A tryptophan on a surface loop offers a broad, flat ring for a binder to lean on. It belongs to our target, a DUF3846 domain-containing protein from Microbacteriaceae, and the binder is a 63-residue minibinder. All structures and binding effects described here are model predictions, with no laboratory measurement behind them.

Target sequence: MVTGIVIPHDITKALQKVEFQNLADYQAAVGGYIETIQLDDHPLLIVANEEGKIGRLPLNERATCLWWLLNPAGLGGDELVGDVVLLGPIKRGEITSAPEKIVALILESKRFQVQVRLSQEFDTWVPIGKLVDDFFEATLRALRLMEVWSPPGDVNVVASE

Starting binder: MYSFFYDDGKPSDDAVLIVLEELLERLGGEYEDEVERILSIADSGDEEELIEAFAEFFDKFLA

Backbone model:
Amino acid sequence: MVTGIVIPHDITKALQKVEFQNLADYQAAVGGYIETIQLDDHPLLIVANEEGKIGRLPLNERATCLWWLLNPAGLGGDELVGDVVLLGPIKRGEITSAPEKIVALILESKRFQVQVRLSQEFDTWVPIGKLVDDFFEATLRALRLMEVWSPPGDVNVVASE
Amino acid sequence: MYSFFYDDGKPSDDAVLIVLEELLERLGGEYEDEVERILSIADSGDEEELIEAFAEFFDKFLA
């Protein structure tokens, strides 16, 4: 059993924690054959429909924004379409569960704070803006900061409650 | 890495101001009126008022 988060493209549908047993379960969640995107700096894997753009699946705004937050070099570039699954990194040829702390951050937290630091060497996280109730609103605020807060600076989203 | 930046797991006011001033500098000249207002608060020497002014500015900027 592998635990992941389904991010529906339809913004009226809530994110869901789902247990997956096999490849067919991943394929059903995205509506076709899968492609995987490994996030080098995070213990996460994105799974999407490999033919989603050819099939003209709708834009997944939430999954795209999260992807850009976790991969700032790609900000404003490629997009994710259709329903998307967030999972853990591939280890020894097997997809792993999304880390419990990240699942709790995204699905169980009530308040979110955007923060920045100057660099890894000046590792002081400073809150920017007010607390917000929605993870994806916080993600959008973080992305807006990334337009002016380039490397070596970092932007992060953390839970307050 | 300096220990005064990590007192009790929360940043000091000095460390916060260093990061906020750098962020303001990166915004550039298109926000000159807000920058001048915030800098006048800095001249008063009230760090809490300054941090709050930064928070209010960035909340509007991010909205």
């Amino acid at each position: 059993m592998v635990t992941g988060i389904v991010i529906p493209h339809d913004i009226t549908k809530a994110l869901q924690k789902v247990e997956f047993q096999n490849l067919a379960d991943y394929q059903a969640a995205v509506g076709g054959y899968i492609e995987t995107i490994q996030l080098d700096d995070h213990p996460l894997l994105i799974v999407a429909n490999e033919e989603g753009k050819i099939g003209r699946l709708p834009l997944n705004e939430r999954a795209t924004c999260l992807w850009w937050l976790l991969n700032p070099a790609g900000l404003g570039g490629d997009e994710l379409v259709g329903d998307v699954v967030l999972l853990g990194p591939i280890k020894r040829g097997e997809i792993t569960s999304a880390p419990e702390k990240i699942v709790a951050l995204i699905l169980e937290s009530k308040r979110f704070q955007v923060q920045v630091r100057l660099s890894q060497e000046f590792d002081t996280w400073v809150p920017i803006g007010k607390l917000v109730d929605d993870f994806f609103e916080a993600t959008l605020r973080a992305l807006r900061l990334m337009e002016v807060w380039s490397p070596p600076g970092d932007v992060n989203v953390v839970a307050s409650e | 890495m300096y220990s005064f930046f990590y007192d009790d797991g929360k940043p000091s006011d000095d460390a916060v101001l260093i990061v906020l001033e750098e962020l303001l500098e990166r915004l550039g000249g298109e926000y000159e009126d807000e920058v001048e207002r915030i800098l006048s608060i800095a001249d008063s020497g009230d760090e809490e008022e300054l941090i709050e002014a930064f928070a209010e500015f960035f909340d509007k900027f991010l909205a």

That tryptophan is W149. The binder's first helix rests on it and on the target's F122, V126 and I128, while its third helix meets the target's K130, R141, R144 and L145. The starting design is our first running best.

Trial 1, V16A+L27Q+F61Y, is expected to be a much weaker binder. In the running best, V16 touches the target's V126, L27 its V148 and F61 its R144. The changes shrink one hydrophobic side chain and make two more polar, which may loosen the fit, but no reliable pose emerges to tell us.

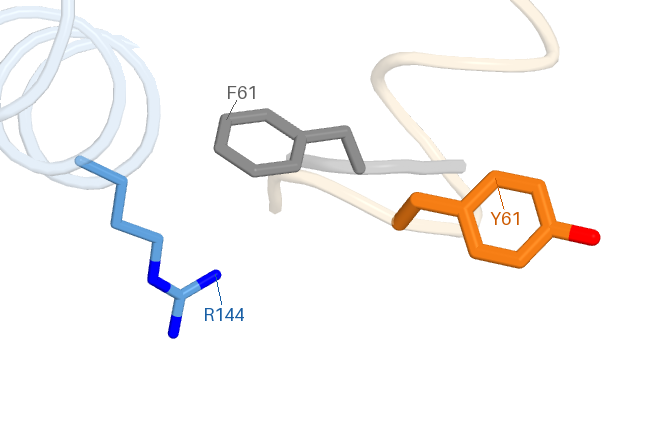
F61Y beside the target's R144, with the old side chain gray, the new one orange and target residues blue. Only one of the repeated predictions is pictured each time, with dashes for its possible hydrogen bonds; a bond that most other predictions lack is treated as absent in the text.

Trial 2, A15R+L27N+A63F, ranks worse. A15 lies against the target's F122 and T124, whereas A63 only grazes R141. The model cannot place this variant with confidence. Losing leucine against the target's V148 is again a possible cause.

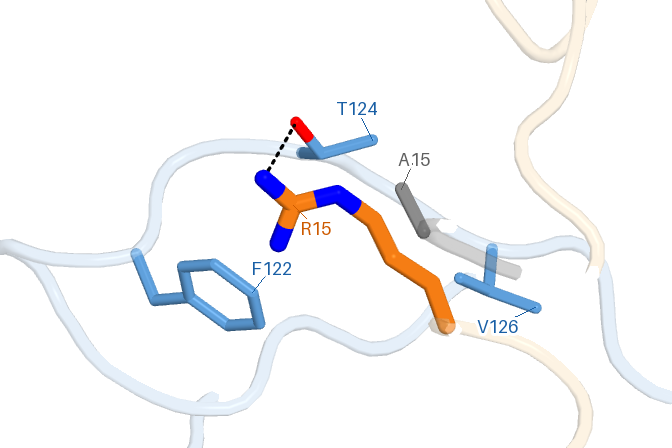
A15R with the target's F122, T124 and V126.

In trial 3, R26H+D59N+F61L is predicted to diminish binding sharply. R26 lies on the target's W149 and hydrogen-bonds to the backbone of S150, a reach histidine probably lacks. D59, which bonds to the target's K130 backbone, loses its charge, and F61 loses its ring. With the pose uncertain, we cannot separate these effects.

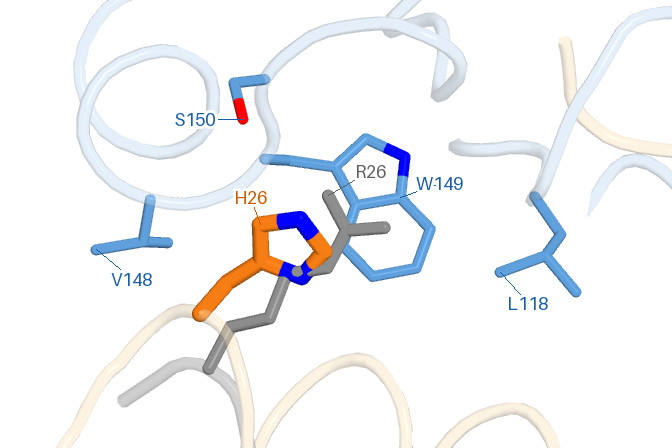
R26H laid onto the earlier pose, near the target's V148, W149 and S150.

Trial 4, F4L+F5S, is predicted to be helpful and becomes the running best. Both phenylalanines sit in the binder's first strand and hardly engage the target. Now L4 nestles against the target's L70, L105 and F135, while S5 hydrogen-bonds to N156 and pairs backbones with V157 and A159. The binder's Y6 also reaches L105. Smaller side chains seem to let the two strands join as a sheet.

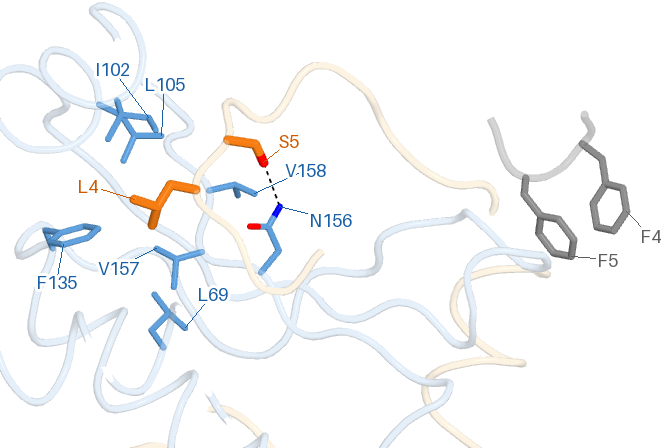
F4L+F5S, with the old binder laid onto the new pose, among the target's L105, F135, N156 and V157.

Trial 5, M1S+Y2N+A55N, is more likely to bind, by the model, and is carried forward. M1 rested on the target's D154, and S1 makes a backbone hydrogen bond there. Y2 lay on the target's P72 and M146, whereas N2 hydrogen-bonds to H42 through its own backbone and also bonds to the backbones of L69 and V155. The binder's S3 now pairs with V155, so a longer sheet is a plausible explanation. N55, in the third helix, only brushes the target's G129.

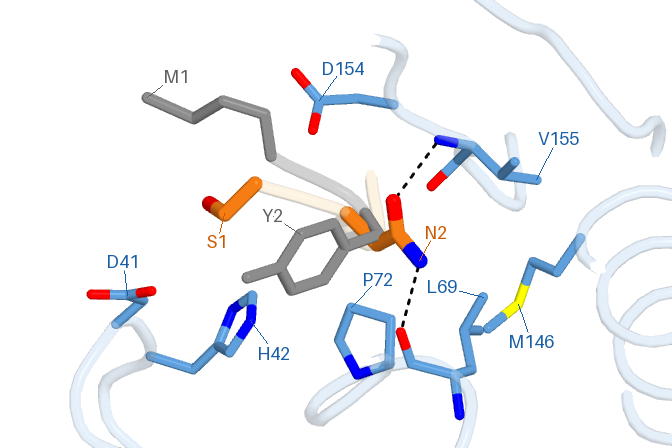
Y2N+M1S with the target's H42, L69, D154 and V155.

Trial 6, N2S+R26M+L27E, ranks far worse. No dependable pose results. Serine may be too short for N2's bonds, methionine cannot replace R26's hydrogen bond to the target's S150, and glutamate brings charge to where L27 meets the target's V148.

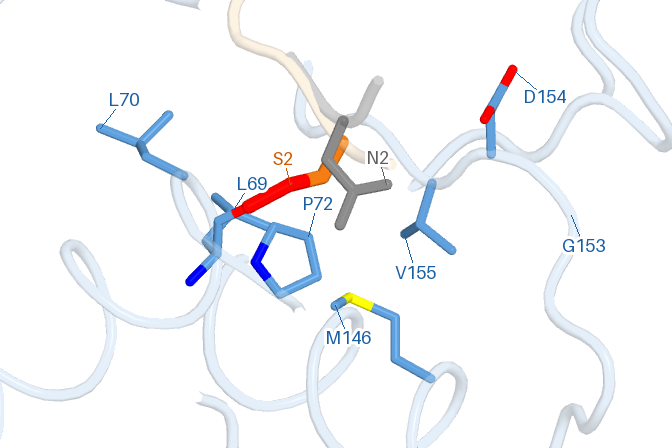
N2S near the target's L69, D154 and V155.

Trial 7, I18L+F61Y+L62R, is predicted to be very harmful. I18 and F61 barely meet the target in the running best, but L62 presses on its R141 and L145. An arginine there would face another positive charge, making L62R the natural suspect, although the variant has no trustworthy pose.

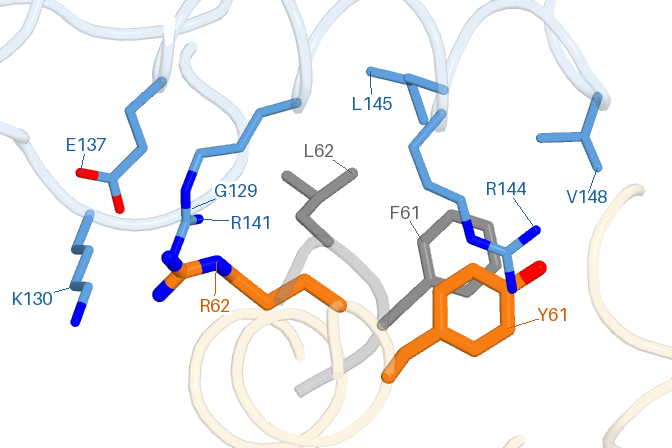
L62R+F61Y laid onto the earlier pose, by the target's R141, R144 and L145.

With N2F+D59W+F61Q, trial 8 is expected to be a far weaker binder. F2 finds hydrophobic company in the target's L69, L70 and V157 but gives up N2's hydrogen bonds. W59 lies along the target's G129 to V132 loop, without D59's bond to K130 or its salt bridge to R141. Q61 makes no lasting contact. The added packing apparently does not repay the lost polar bonds.

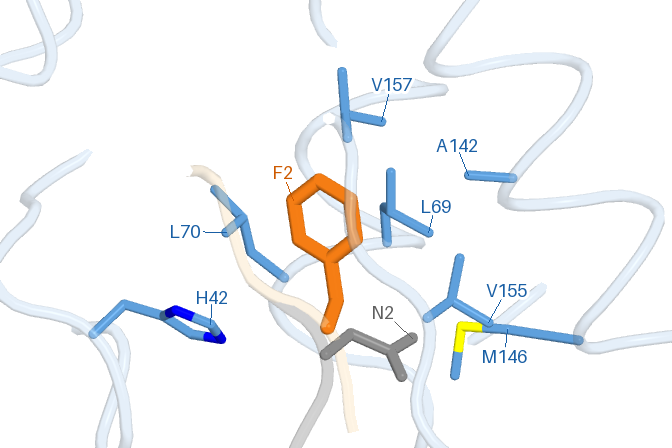
N2F among the target's L69, L70, V155 and V157.

Trial 9, S1R+Y6I, is predicted to diminish binding. R1 keeps the backbone bond to the target's D154 and adds a salt bridge to D41. I6 still touches the target's L105, but it has no hydroxyl to replace Y6's bonds to the K101 and L105 backbones. That loss probably outweighs a salt bridge at the chain's end.

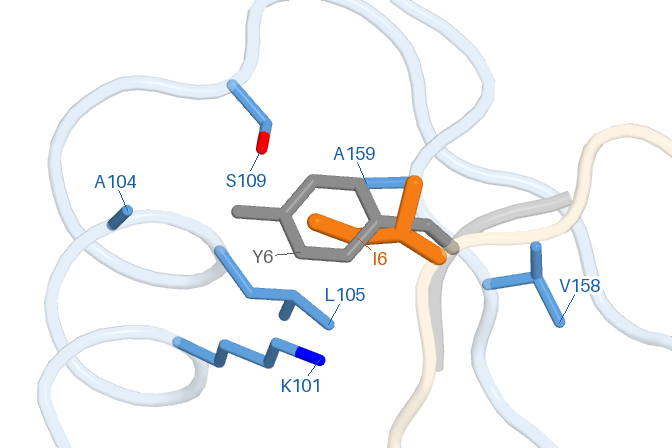
Y6I beside the target's K101, L105 and A159.

Trial 10, N2K+F58G, is much less likely to bind, by the model. K2 trades N2's network for a backbone bond to the target's N156, and the binder's S1 and S3 lose bonds too. G58 removes a ring that covered the target's I128 and L145, and glycine also tends to destabilize helices. Both parts of the interface appear to suffer.

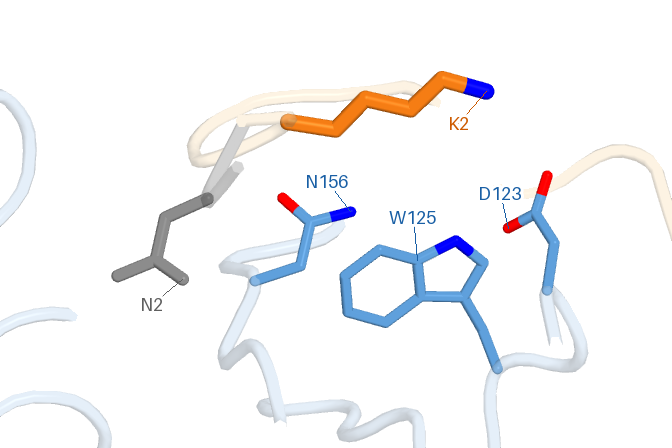
N2K, with the old binder laid onto the new pose, near the target's D123, W125 and N156.

Trial 11, S1F+V19I, ranks worse. F1 leaves the target's D154 for the hydrophobic pocket around L70, L105 and F135, and the binder's N2 loses hold of H42 and L69. The strand seems to slip out of register to bury the new ring. I19 keeps V19's contacts with the target's V126 and W149, exchanging L118 for R117 and F122.

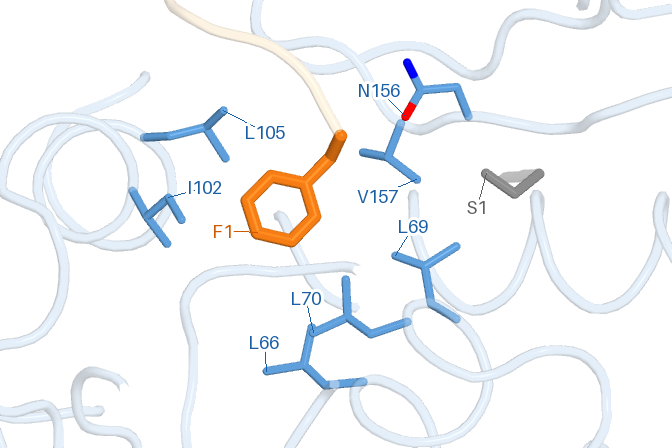
S1F, with the old binder laid onto the new pose, among the target's L70, I102 and L105.

Trial 12, S3G alone, is predicted to boost binding and becomes the running best. G3 keeps the pairing with the target's V155 and V157, and bonds to N156 through its backbone where serine used its side chain. The binder's D7 gains a hydrogen bond to Q115, while L4 loses contact with N156 and V157. Glycine may let the strand settle more easily, though the contacts do not clearly explain the gain.

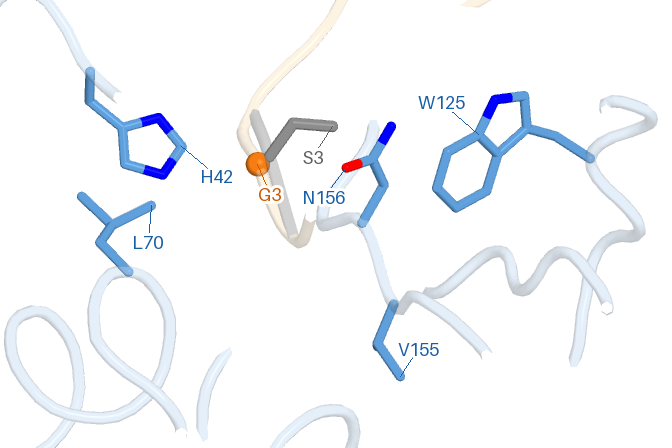
S3G with the target's H42, V155 and N156.

Trial 13, A15E+L20M+A63D, is expected to be a stronger binder, and these changes are kept. A15 simply rested on the target's F122 and T124, while E15 hydrogen-bonds to T124. D63 forms a salt bridge with the target's R141, which alanine only leaned on. M20 lacks even L20's faint contacts. The two acids are the likelier contributors, but neither is tested alone.

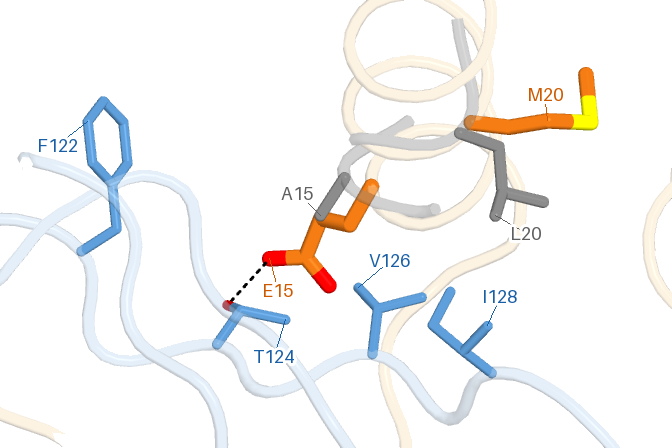
A15E+L20M near the target's F122, T124, V126 and I128.

In trial 14, L4K+Y6I+E22D ranks far worse. The pose shifts, K4 and I6 make no steady contact, and the binder's S1 and N2 lose their bonds. Lysine is presumably unwelcome where L4 met the target's L105 and F135. In the first helix, the shorter D22 keeps the target's L118 but no longer reaches W149.

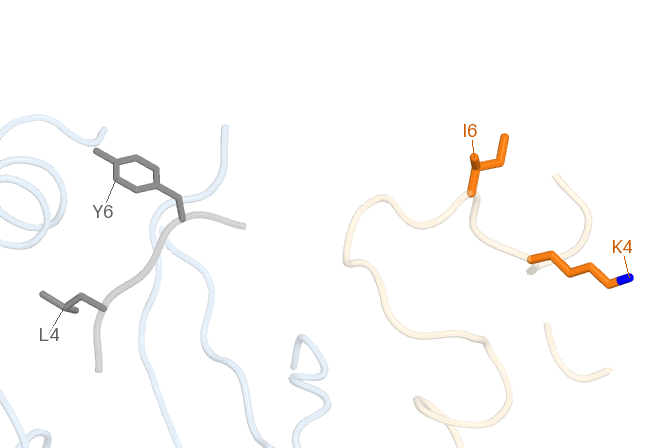
L4K+Y6I, with the old binder laid onto the new pose and no target residue close enough to draw.

Trial 15, D59W alone, is predicted to be strongly harmful. Tryptophan still touches the target's K130, but the backbone hydrogen bond and the salt bridge to R141 disappear. This change could therefore account for much of the drop in trial 8, and it suggests that a small acid suits this spot better than a large ring.

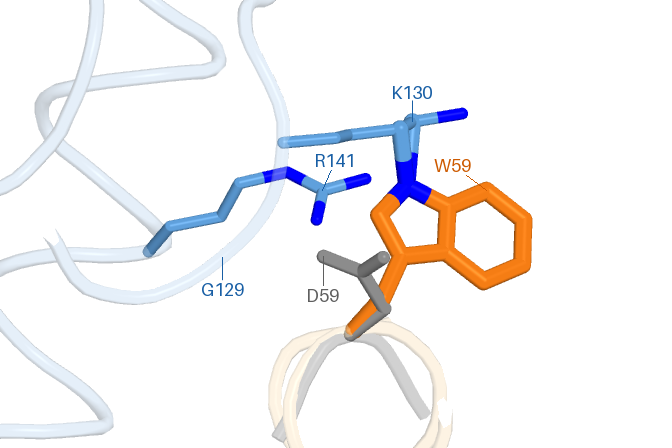
D59W with the target's G129, K130 and R141.

Trial 16, N2V+E15R+L23W, is far less likely to bind, by the model. V2 keeps the backbone bond to the target's H42 but cannot make N2's side-chain bonds. R15 bonds to T124 much as E15 does. W23 retains the target's L145 and W149 while exchanging I128 for V116. Lost bonds at position 2 and extra bulk at 23 are both plausible causes.

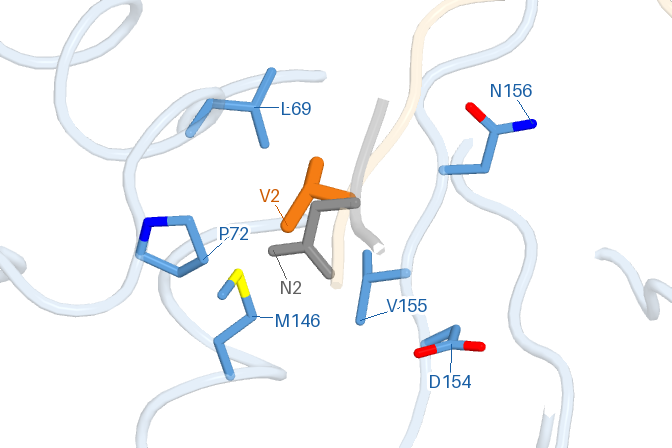
N2V near the target's L69, P72, M146 and V155.

Trial 17, G3S+S5F, is expected to be a weaker binder. Both changes restore starting residues. S3 still pairs with the target's V155 and V157, but F5 loses S5's bonds to N156, V157 and A159, and the binder's Y6 lets go of K101 and L105. The ring seems to pry the sheet open, though trial 12 suggests serine at position 3 also costs something.

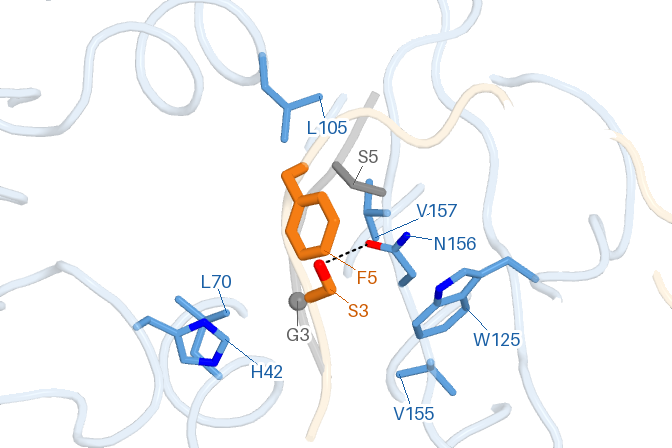
G3S+S5F with the target's L105, V155, N156 and V157.

The overall best is the design from trial 13. It carries M1S+Y2N+S3G+F4L+F5S+A15E+L20M+A55N+A63D, has a confidently modelled interface and ranks far better than the start.

Final binder: SNGLSYDDGKPSDDEVLIVMEELLERLGGEYEDEVERILSIADSGDEEELIEAFNEFFDKFLD

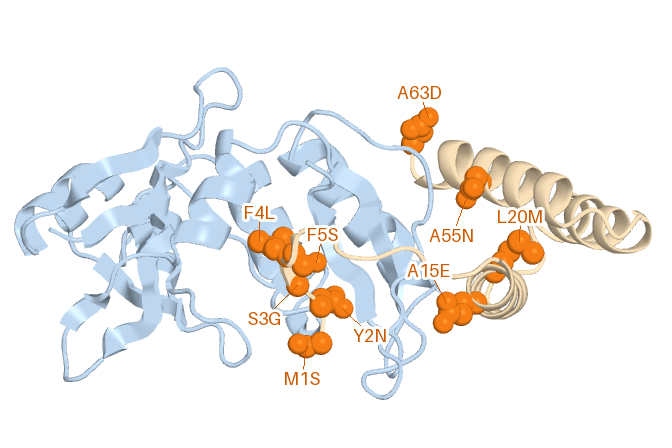
The final complex, with the target pale blue, the binder pale orange and side chains that differ from the start as orange spheres.

For this target, the predictions favor a binder strand paired along the target's V155 to A159. They favor small residues at binder positions 1, 3 and 5, asparagine at 2 to bond to the target's backbone, leucine at 4 for the L105 and F135 pocket, and tyrosine at 6 to bond to the K101 and L105 backbones. On the helical side, the favored design covers the target's V126, I128, L145, V148 and W149 with hydrophobic residues at binder positions 19, 23, 27, 58, 61 and 62. Its R26 reaches the target's S150, its E15 bonds to T124, and its acids at 59 and 63 pair with R141.

The predictions argue against large rings at binder positions 1, 2, 5 and 59, charge at 4 or 62, and polar replacements at 27. Only glycine at 3 and the penalty for tryptophan at 59 rest on single changes, so the other preferences remain inferences from changes made together.